Side-chain replacements in a minibinder for an archaeal thioredoxin family protein

The target is a thioredoxin family protein from a Candidatus Woesearchaeota archaeon, and the sequence used here may be one domain of it. Its binding site is a beta strand flanked by loops, helical residues and the amino-terminal segment.

Target sequence: MRWEIIIGLMLMAGCTTTAGTVDSEKKSPAREDSFGLPIKNPTVDKLEILHFHATNQCYSCITVGKYAEETVNTYFADEVKSGRIVFAHVNGELPENSELVRRYGATGSSIWLGIYKGEDFEAEQNINVWYKIGDKKDYMDYFKGVIEGKLYG

The starting minibinder has 90 residues: QFEPKILDIDQDDNILTVDMESELDPADVRAQFERLIRQNLPDRRGLIAMQFRIRRRPGEIPRWQIQMLFRSSDDARRIRDALERERRRQ

Predicted starting complex, target first:
Amino acid sequence: MRWEIIIGLMLMAGCTTTAGTVDSEKKSPAREDSFGLPIKNPTVDKLEILHFHATNQCYSCITVGKYAEETVNTYFADEVKSGRIVFAHVNGELPENSELVRRYGATGSSIWLGIYKGEDFEAEQNINVWYKIGDKKDYMDYFKGVIEGKLYG
Amino acid sequence: QFEPKILDIDQDDNILTVDMESELDPADVRAQFERLIRQNLPDRRGLIAMQFRIRRRPGEIPRWQIQMLFRSSDDARRIRDALERERRRQ
Repeated sequence: MRWEIIIGLMLMAGCTTTAGTVDSEKKSPAREDSFGLPIKNPTVDKLEILHFHATNQCYSCITVGKYAEETVNTYFADEVKSGRIVFAHVNGELPENSELVRRYGATGSSIWLGIYKGEDFEAEQNINVWYKIGDKKDYMDYFKGVIEGKLYG
Repeated sequence: QFEPKILDIDQDDNILTVDMESELDPADVRAQFERLIRQNLPDRRGLIAMQFRIRRRPGEIPRWQIQMLFRSSDDARRIRDALERERRRQ
């Protein structure tokens, strides 16, 4: 499920009729994080969307960051204003950014999402955006869905 | 030697997902996967994409998930077998 970002085709498991209802709600099974582990804090406190780049950028690197920024500013303006979403271009070659680069594991030009839930931090690179830099609408529609999934899914 | 502690290896056709723990820097984790791929795929182009995810929680060893998309299930199996051999050494 959580890995459909690369493949785009994996169906939701558990779409089955069951004889027992799922409502022992109560005990609704503990929600799991993206690693299949129990979530300690289910609330997303902040989502960082970072464009890591080199000092010298090619057209594709500039474009992948530009479309990510436009997606955030077009569809998530309220979340940016409140600070719940932070977007930044990060020059990964500058010494002052080295801790941030290490935290994410970023190498080269890349788009990363950082998800903060209480004490937990998850970092995830999105490589699918590279296949969409040729079509701004497709890029922005896709990336909007990715962001919504992290915040509300 | 493959240093991260492998917790699970799942293959779905041409997709391989690895769950593991490691305190290594992400650059070192990436380098170890690149070496494993180089040593165990006949043609490195058999790996189409590799995506990393990291979960950090204070007091716990970072958890990692690496998803690899291969051109064929045979290439995925080759890397799965190499990872299983490394897991057995752990």

All structures are computed, and the effect of each replacement is inferred from a model's assessment of the interface rather than measured. The binder's third strand pairs with the target strand carrying Phe121 and Ala123, while its first helix begins near target Arg102 and Gly105. Each mutant is made from, and compared with, the best design so far, called the template.

As a variant of the starting template, I54H is predicted to be a stronger binder. Binder Ile54 pairs through its backbone with target Ala123. Histidine keeps this pairing, rests against Ala123 and adds a hydrogen bond to the backbone of target Tyr104. This polar anchor seems to outweigh the contacts that binder Arg56 loses with target Arg102 and Arg103. The mutant becomes the template.

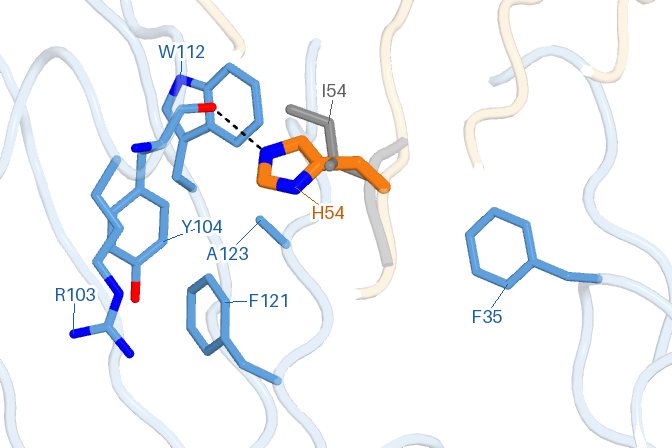
I54H near target Tyr104 and Ala123, with the old side chain gray, the new one orange and target residues blue. Only one of the repeated predictions is pictured each time, with dashes for its possible hydrogen bonds; a bond that most other predictions lack is treated as absent in the text.

Per the model, binding after W64F moves upward, and the replacement is kept. On the binder's fourth strand, either ring only grazes target Phe35, so direct contact does not explain the gain. The smaller ring may let the first helix settle differently, since binder Pro26 now meets target Arg103 instead of Tyr104, and binder Ala27 forms a backbone hydrogen bond with target Arg102.

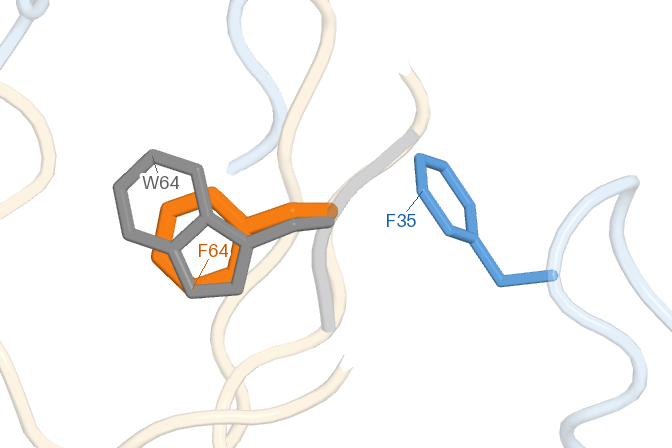
W64F beside target Phe35.

For R55F/R56S, the takeaway is that predicted binding improves. Binder position 55 gives up a salt bridge to target Asp33, but its new ring lies against target Phe35, Leu37, Asp120 and Glu122, and plausibly suits the nonpolar part of that surface. Binder Ser56 loses the arginine's packing against target Phe121 but retains the backbone pairing. Neither replacement can be credited alone, and both are carried forward.

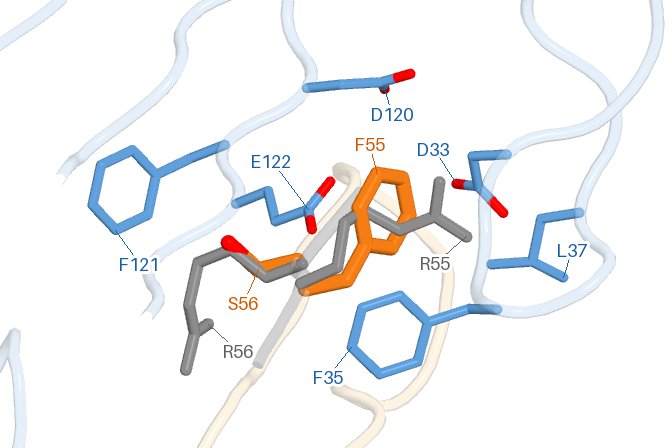
R55F/R56S with target Asp33, Phe35, Leu37 and Phe121.

The R53K mutant is expected to bind as effectively as the template, which stays unchanged. Lysine loses the arginine's salt bridges to target Glu122 and Glu124, but still hydrogen-bonds to Ser34, lies along Phe35 and Glu124, and now touches Trp3. Those salt bridges appear dispensable when a long, flexible side chain keeps the other contacts.

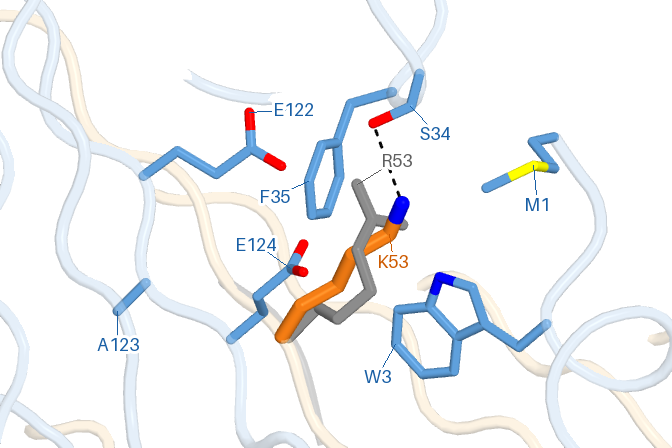
R53K among target Trp3, Ser34, Phe35, Glu122 and Glu124.

After R53F/R57H, modelled binding moves sharply downward, and the mutant is set aside. Binder Phe53 has no polar group to offer target Ser34. Binder Arg57 had bonded to the backbone of target Pro38 and formed a salt bridge with Asp120, whereas the shorter histidine manages only a hydrogen bond to Asp120. The binder shifts and loses its backbone pairing with target Gln125. Either replacement could be responsible.

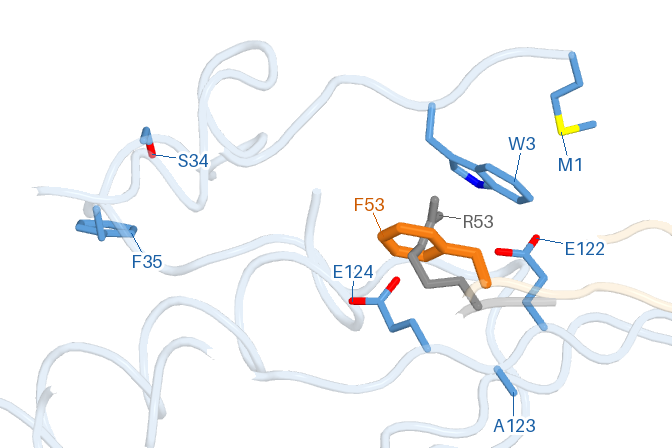
R53F with target Trp3, Ser34, Phe35 and Glu124.

The prediction for D25Y/R57W is that binding deteriorates greatly. Binder Tyr25 contacts target Glu99 and Arg102, and binder Trp57 contacts target Phe35 and Asp120, but neutral rings cannot reproduce the former salt bridges to Arg102 and Asp120. The pose moves, suggesting that added bulk is a poor substitute for one or both charge pairs. The template is retained.

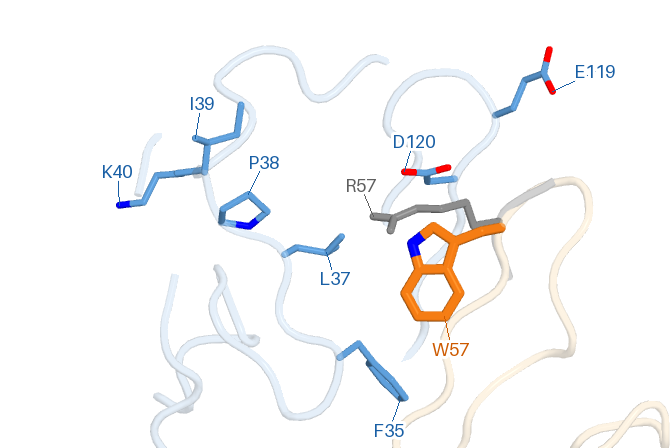
R57W near target Phe35, Pro38, Lys40 and Asp120.

Compared with the template, D25S/R57K is predicted to be a much weaker binder, and it is dropped. Binder Ser25 reduces the salt bridge with target Arg102 to a hydrogen bond. Binder Lys57 merely leans on target Asp120, without the salt bridge or the bond to Pro38, and the binder is displaced. Positive charge alone seems unable to reproduce arginine's contacts, although the two replacements are not separated here.

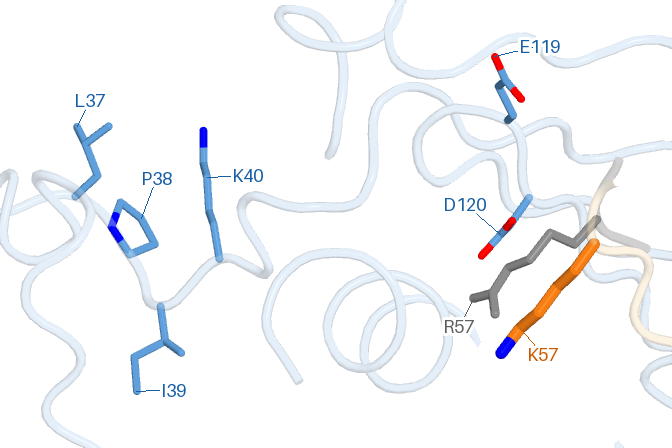
R57K near target Pro38, Lys40 and Asp120.

With Q51E, computed binding moves neither up nor down. Binder Gln51 only brushes target Ile5 and Gln125, while glutamate lies against Trp3 and Ile127. The closer fit may be offset by the cost of placing a charge beside nonpolar groups. Glutamine stays.

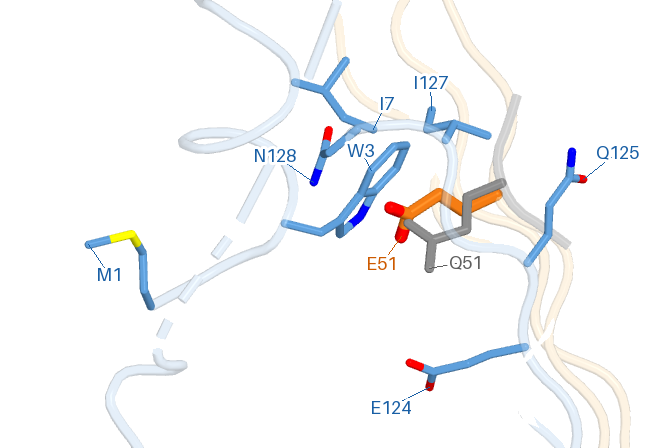
Q51E with target Trp3, Gln125 and Ile127.

The takeaway for F52M/R53K is that predicted binding improves, and this mutant becomes the template. Binder Met52 keeps the phenylalanine's contact with target Trp112, reaches Gly105 and makes a further hydrogen bond from its backbone to Gln125. Binder Arg30 and Gln51 gain hydrogen bonds to target Thr107 and the Ile127 backbone, respectively. Binder Lys53 behaves as it did alone, when it made no difference, so the flexible methionine probably supplies the gain, possibly with help from the lysine.

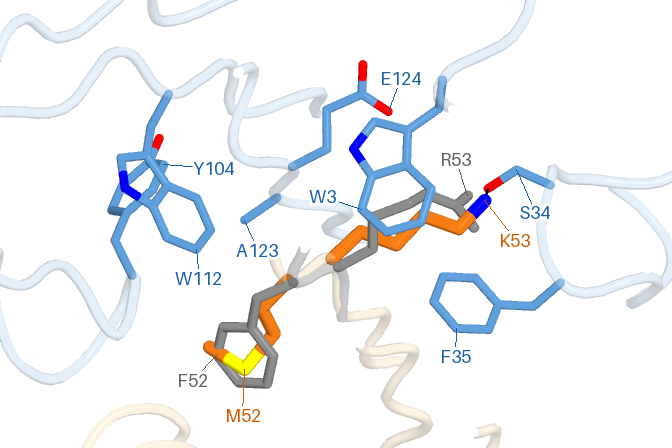
F52M/R53K with target Trp3, Phe35, Trp112 and Glu124.

As a variant of this template, L69M is modelled as an equally effective binder and is not adopted. The fourth-strand side chain moves from target Met10 to Ile7, apparently an even exchange of hydrophobic contacts.

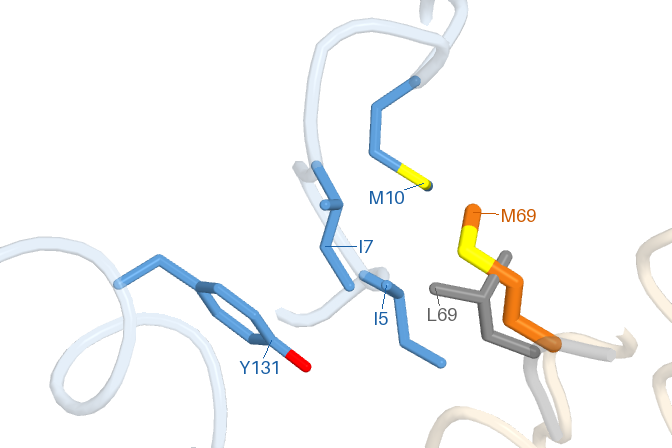
L69M near target Ile5, Ile7 and Met10.

Per the model, binding after H54L/L69A falls steeply. Binder Leu54 fits against target Tyr104, Phe121 and Ala123, but cannot make the histidine's hydrogen bonds, which in this template reach the backbone of target Arg103 and Tyr104. Binder Ala69 is too short to meet target Met10. Both losses could contribute, and neither replacement is kept.

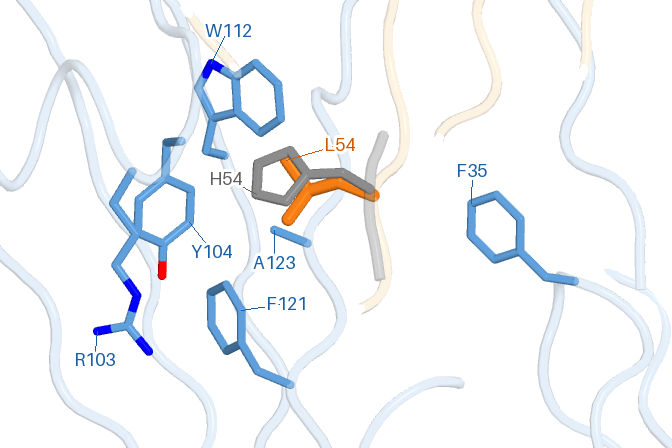
H54L among target Arg103, Tyr104, Phe121 and Ala123.

For H54F/F55M, predicted binding deteriorates severely, so the template stands. Binder Phe54 nestles among target Tyr104, Trp112 and Phe121, but its ring has no nitrogen for hydrogen bonding. Binder Met55 keeps target Phe35 while trading Leu37 and Asp120 for Asp33 and Glu122. The new aromatic contacts seem not to repay what the pair gives up.

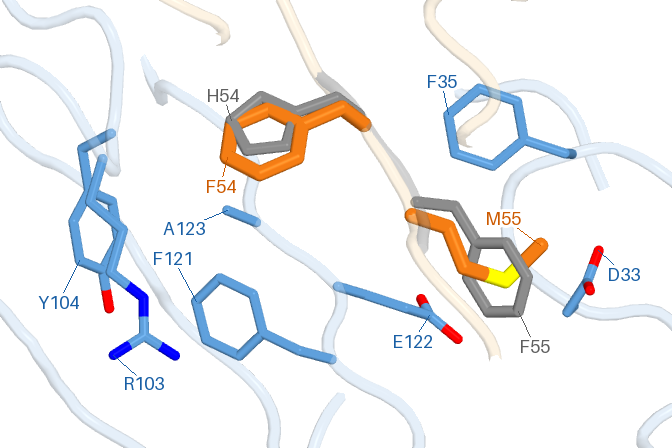
H54F/F55M with target Asp33, Phe35, Tyr104 and Phe121.

H54L alone is expected to be a far weaker binder than the template and is discarded. Strand pairing with target Ala123 survives, but the bonds to the target backbone at Arg103 and Tyr104 disappear, as does the extra bond from binder Met52 to target Gln125. Leucine is thus sufficient for a large loss without L69A, which suggests that position 54 needs a polar group as well as packing.

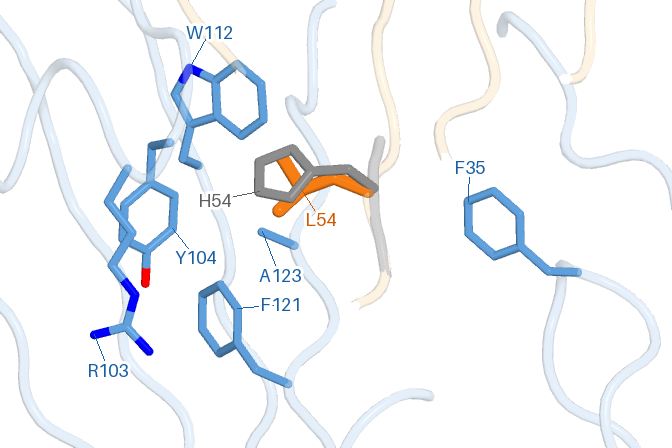
H54L beside target Arg103, Tyr104, Trp112 and Ala123.

After P26D/A27N, computed binding moves far downward, and the template is unchanged. Binder Pro26 and Ala27 ordinarily seat the start of the first helix against target Arg103 and Arg102. The model cannot place the mutant reliably, so its contacts offer no explanation, though polar side chains may fit this close approach poorly.

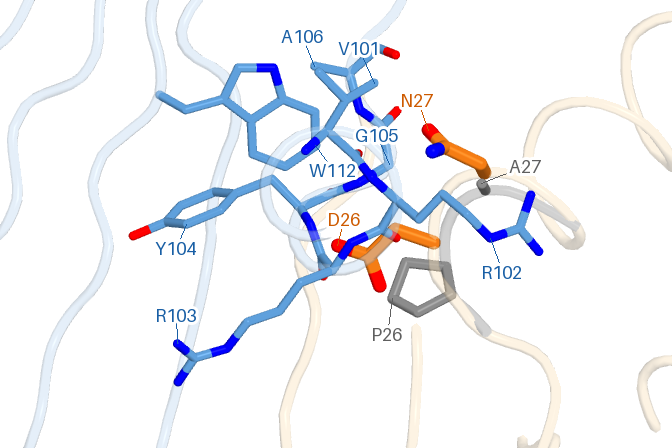
P26D/A27N laid onto the template's pose, near target Arg102, Arg103 and Gly105.

The prediction for H54W is that binding deteriorates, though less than with leucine. Tryptophan hydrogen-bonds to the backbone of target Tyr104, but only presses against Arg103 where histidine bonded to it. Partial retention of the polar anchor would account for a milder loss than in the mutants carrying leucine or phenylalanine. Histidine remains.

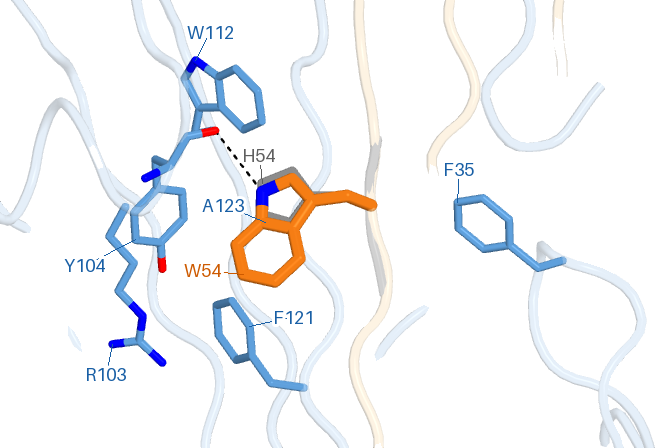
H54W among target Arg103, Tyr104, Phe121 and Ala123.

The R30S mutant is predicted to bind about as well as the template and is not carried forward. Binder Arg30 reaches from the first helix to hydrogen-bond with target Thr107 and Gln125. Serine bonds instead to the backbone of target Gly105, which may compensate.

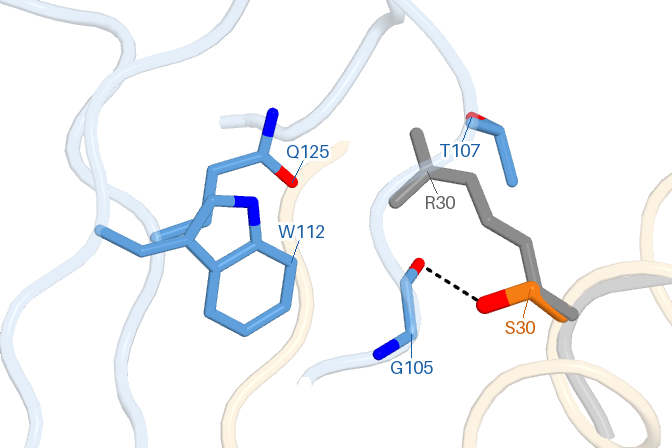
R30S with target Gly105, Thr107 and Gln125.

With P26F, modelled binding drops sharply, and proline is retained. No dependable pose emerges to show what replaces the contact with target Arg103. Proline is compact and favors the start of a helix, so losing its shape or rigidity could explain both this result and that of P26D/A27N.

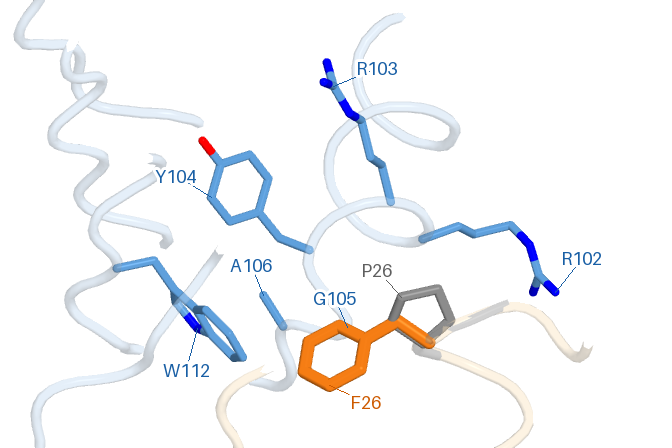
P26F laid onto the template's pose, near target Arg102, Arg103 and Tyr104.

For R30S/R57Y, the takeaway is that predicted binding deteriorates greatly, and the mutant is rejected. Binder Ser30 scarcely reaches the target. Binder Tyr57 hydrogen-bonds to target Glu122 but lacks the arginine's salt bridge to Asp120 and bond to Pro38. Because R30S alone is tolerated, the loss of binder Arg57 is the likely cause.

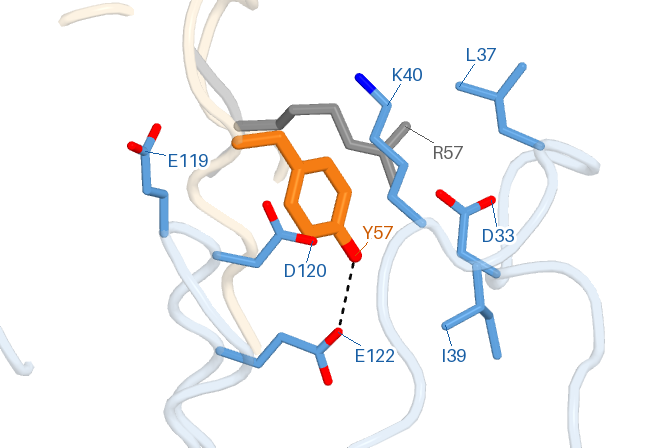
R57Y near target Lys40, Asp120 and Glu122.

The best design overall carries F52M/R53K/I54H/R55F/R56S/W64F. It is predicted to bind far better than the starting design, and its interface is modelled with confidence.

Final sequence: QFEPKILDIDQDDNILTVDMESELDPADVRAQFERLIRQNLPDRRGLIAMQMKHFSRPGEIPRFQIQMLFRSSDDARRIRDALERERRRQ

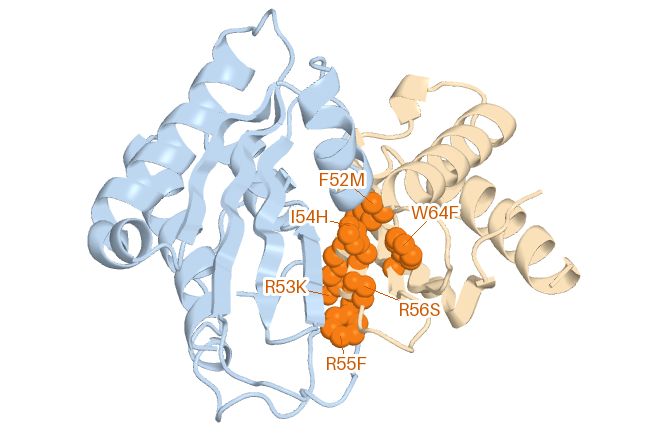
The final complex, with the target pale blue, the binder pale orange and side chains that differ from the start as orange spheres.

The predictions favor a binder strand whose positions 52, 54 and 56 pair with the target backbone at Gln125, Ala123 and Phe121. The clearest side-chain preference is histidine at 54, bonded to the backbone of target Arg103 and Tyr104. Arginine is favored at 57, where it joins target Pro38 and Asp120 despite the like charge of target Lys40. Every mutant lacking it fares much worse, although each carries a second replacement.

Around these anchors, the favored binder has flexible Met52 against target Trp112, lysine or arginine at 53 reaching target Ser34, and aromatic Phe55 over target Phe35 and Leu37, together with a small Ser56. Binder Phe64 seems to help indirectly, while binder Asp25, Pro26 and Ala27 present a negative charge and compact side chains to target Arg102 and Arg103. Binder positions 30, 51 and 69 allow some variation. The changes to avoid, according to the predictions, are nonpolar or oversized side chains at 54, removal of the proline at 26, and substitutes for arginine at 57, probably including lysine.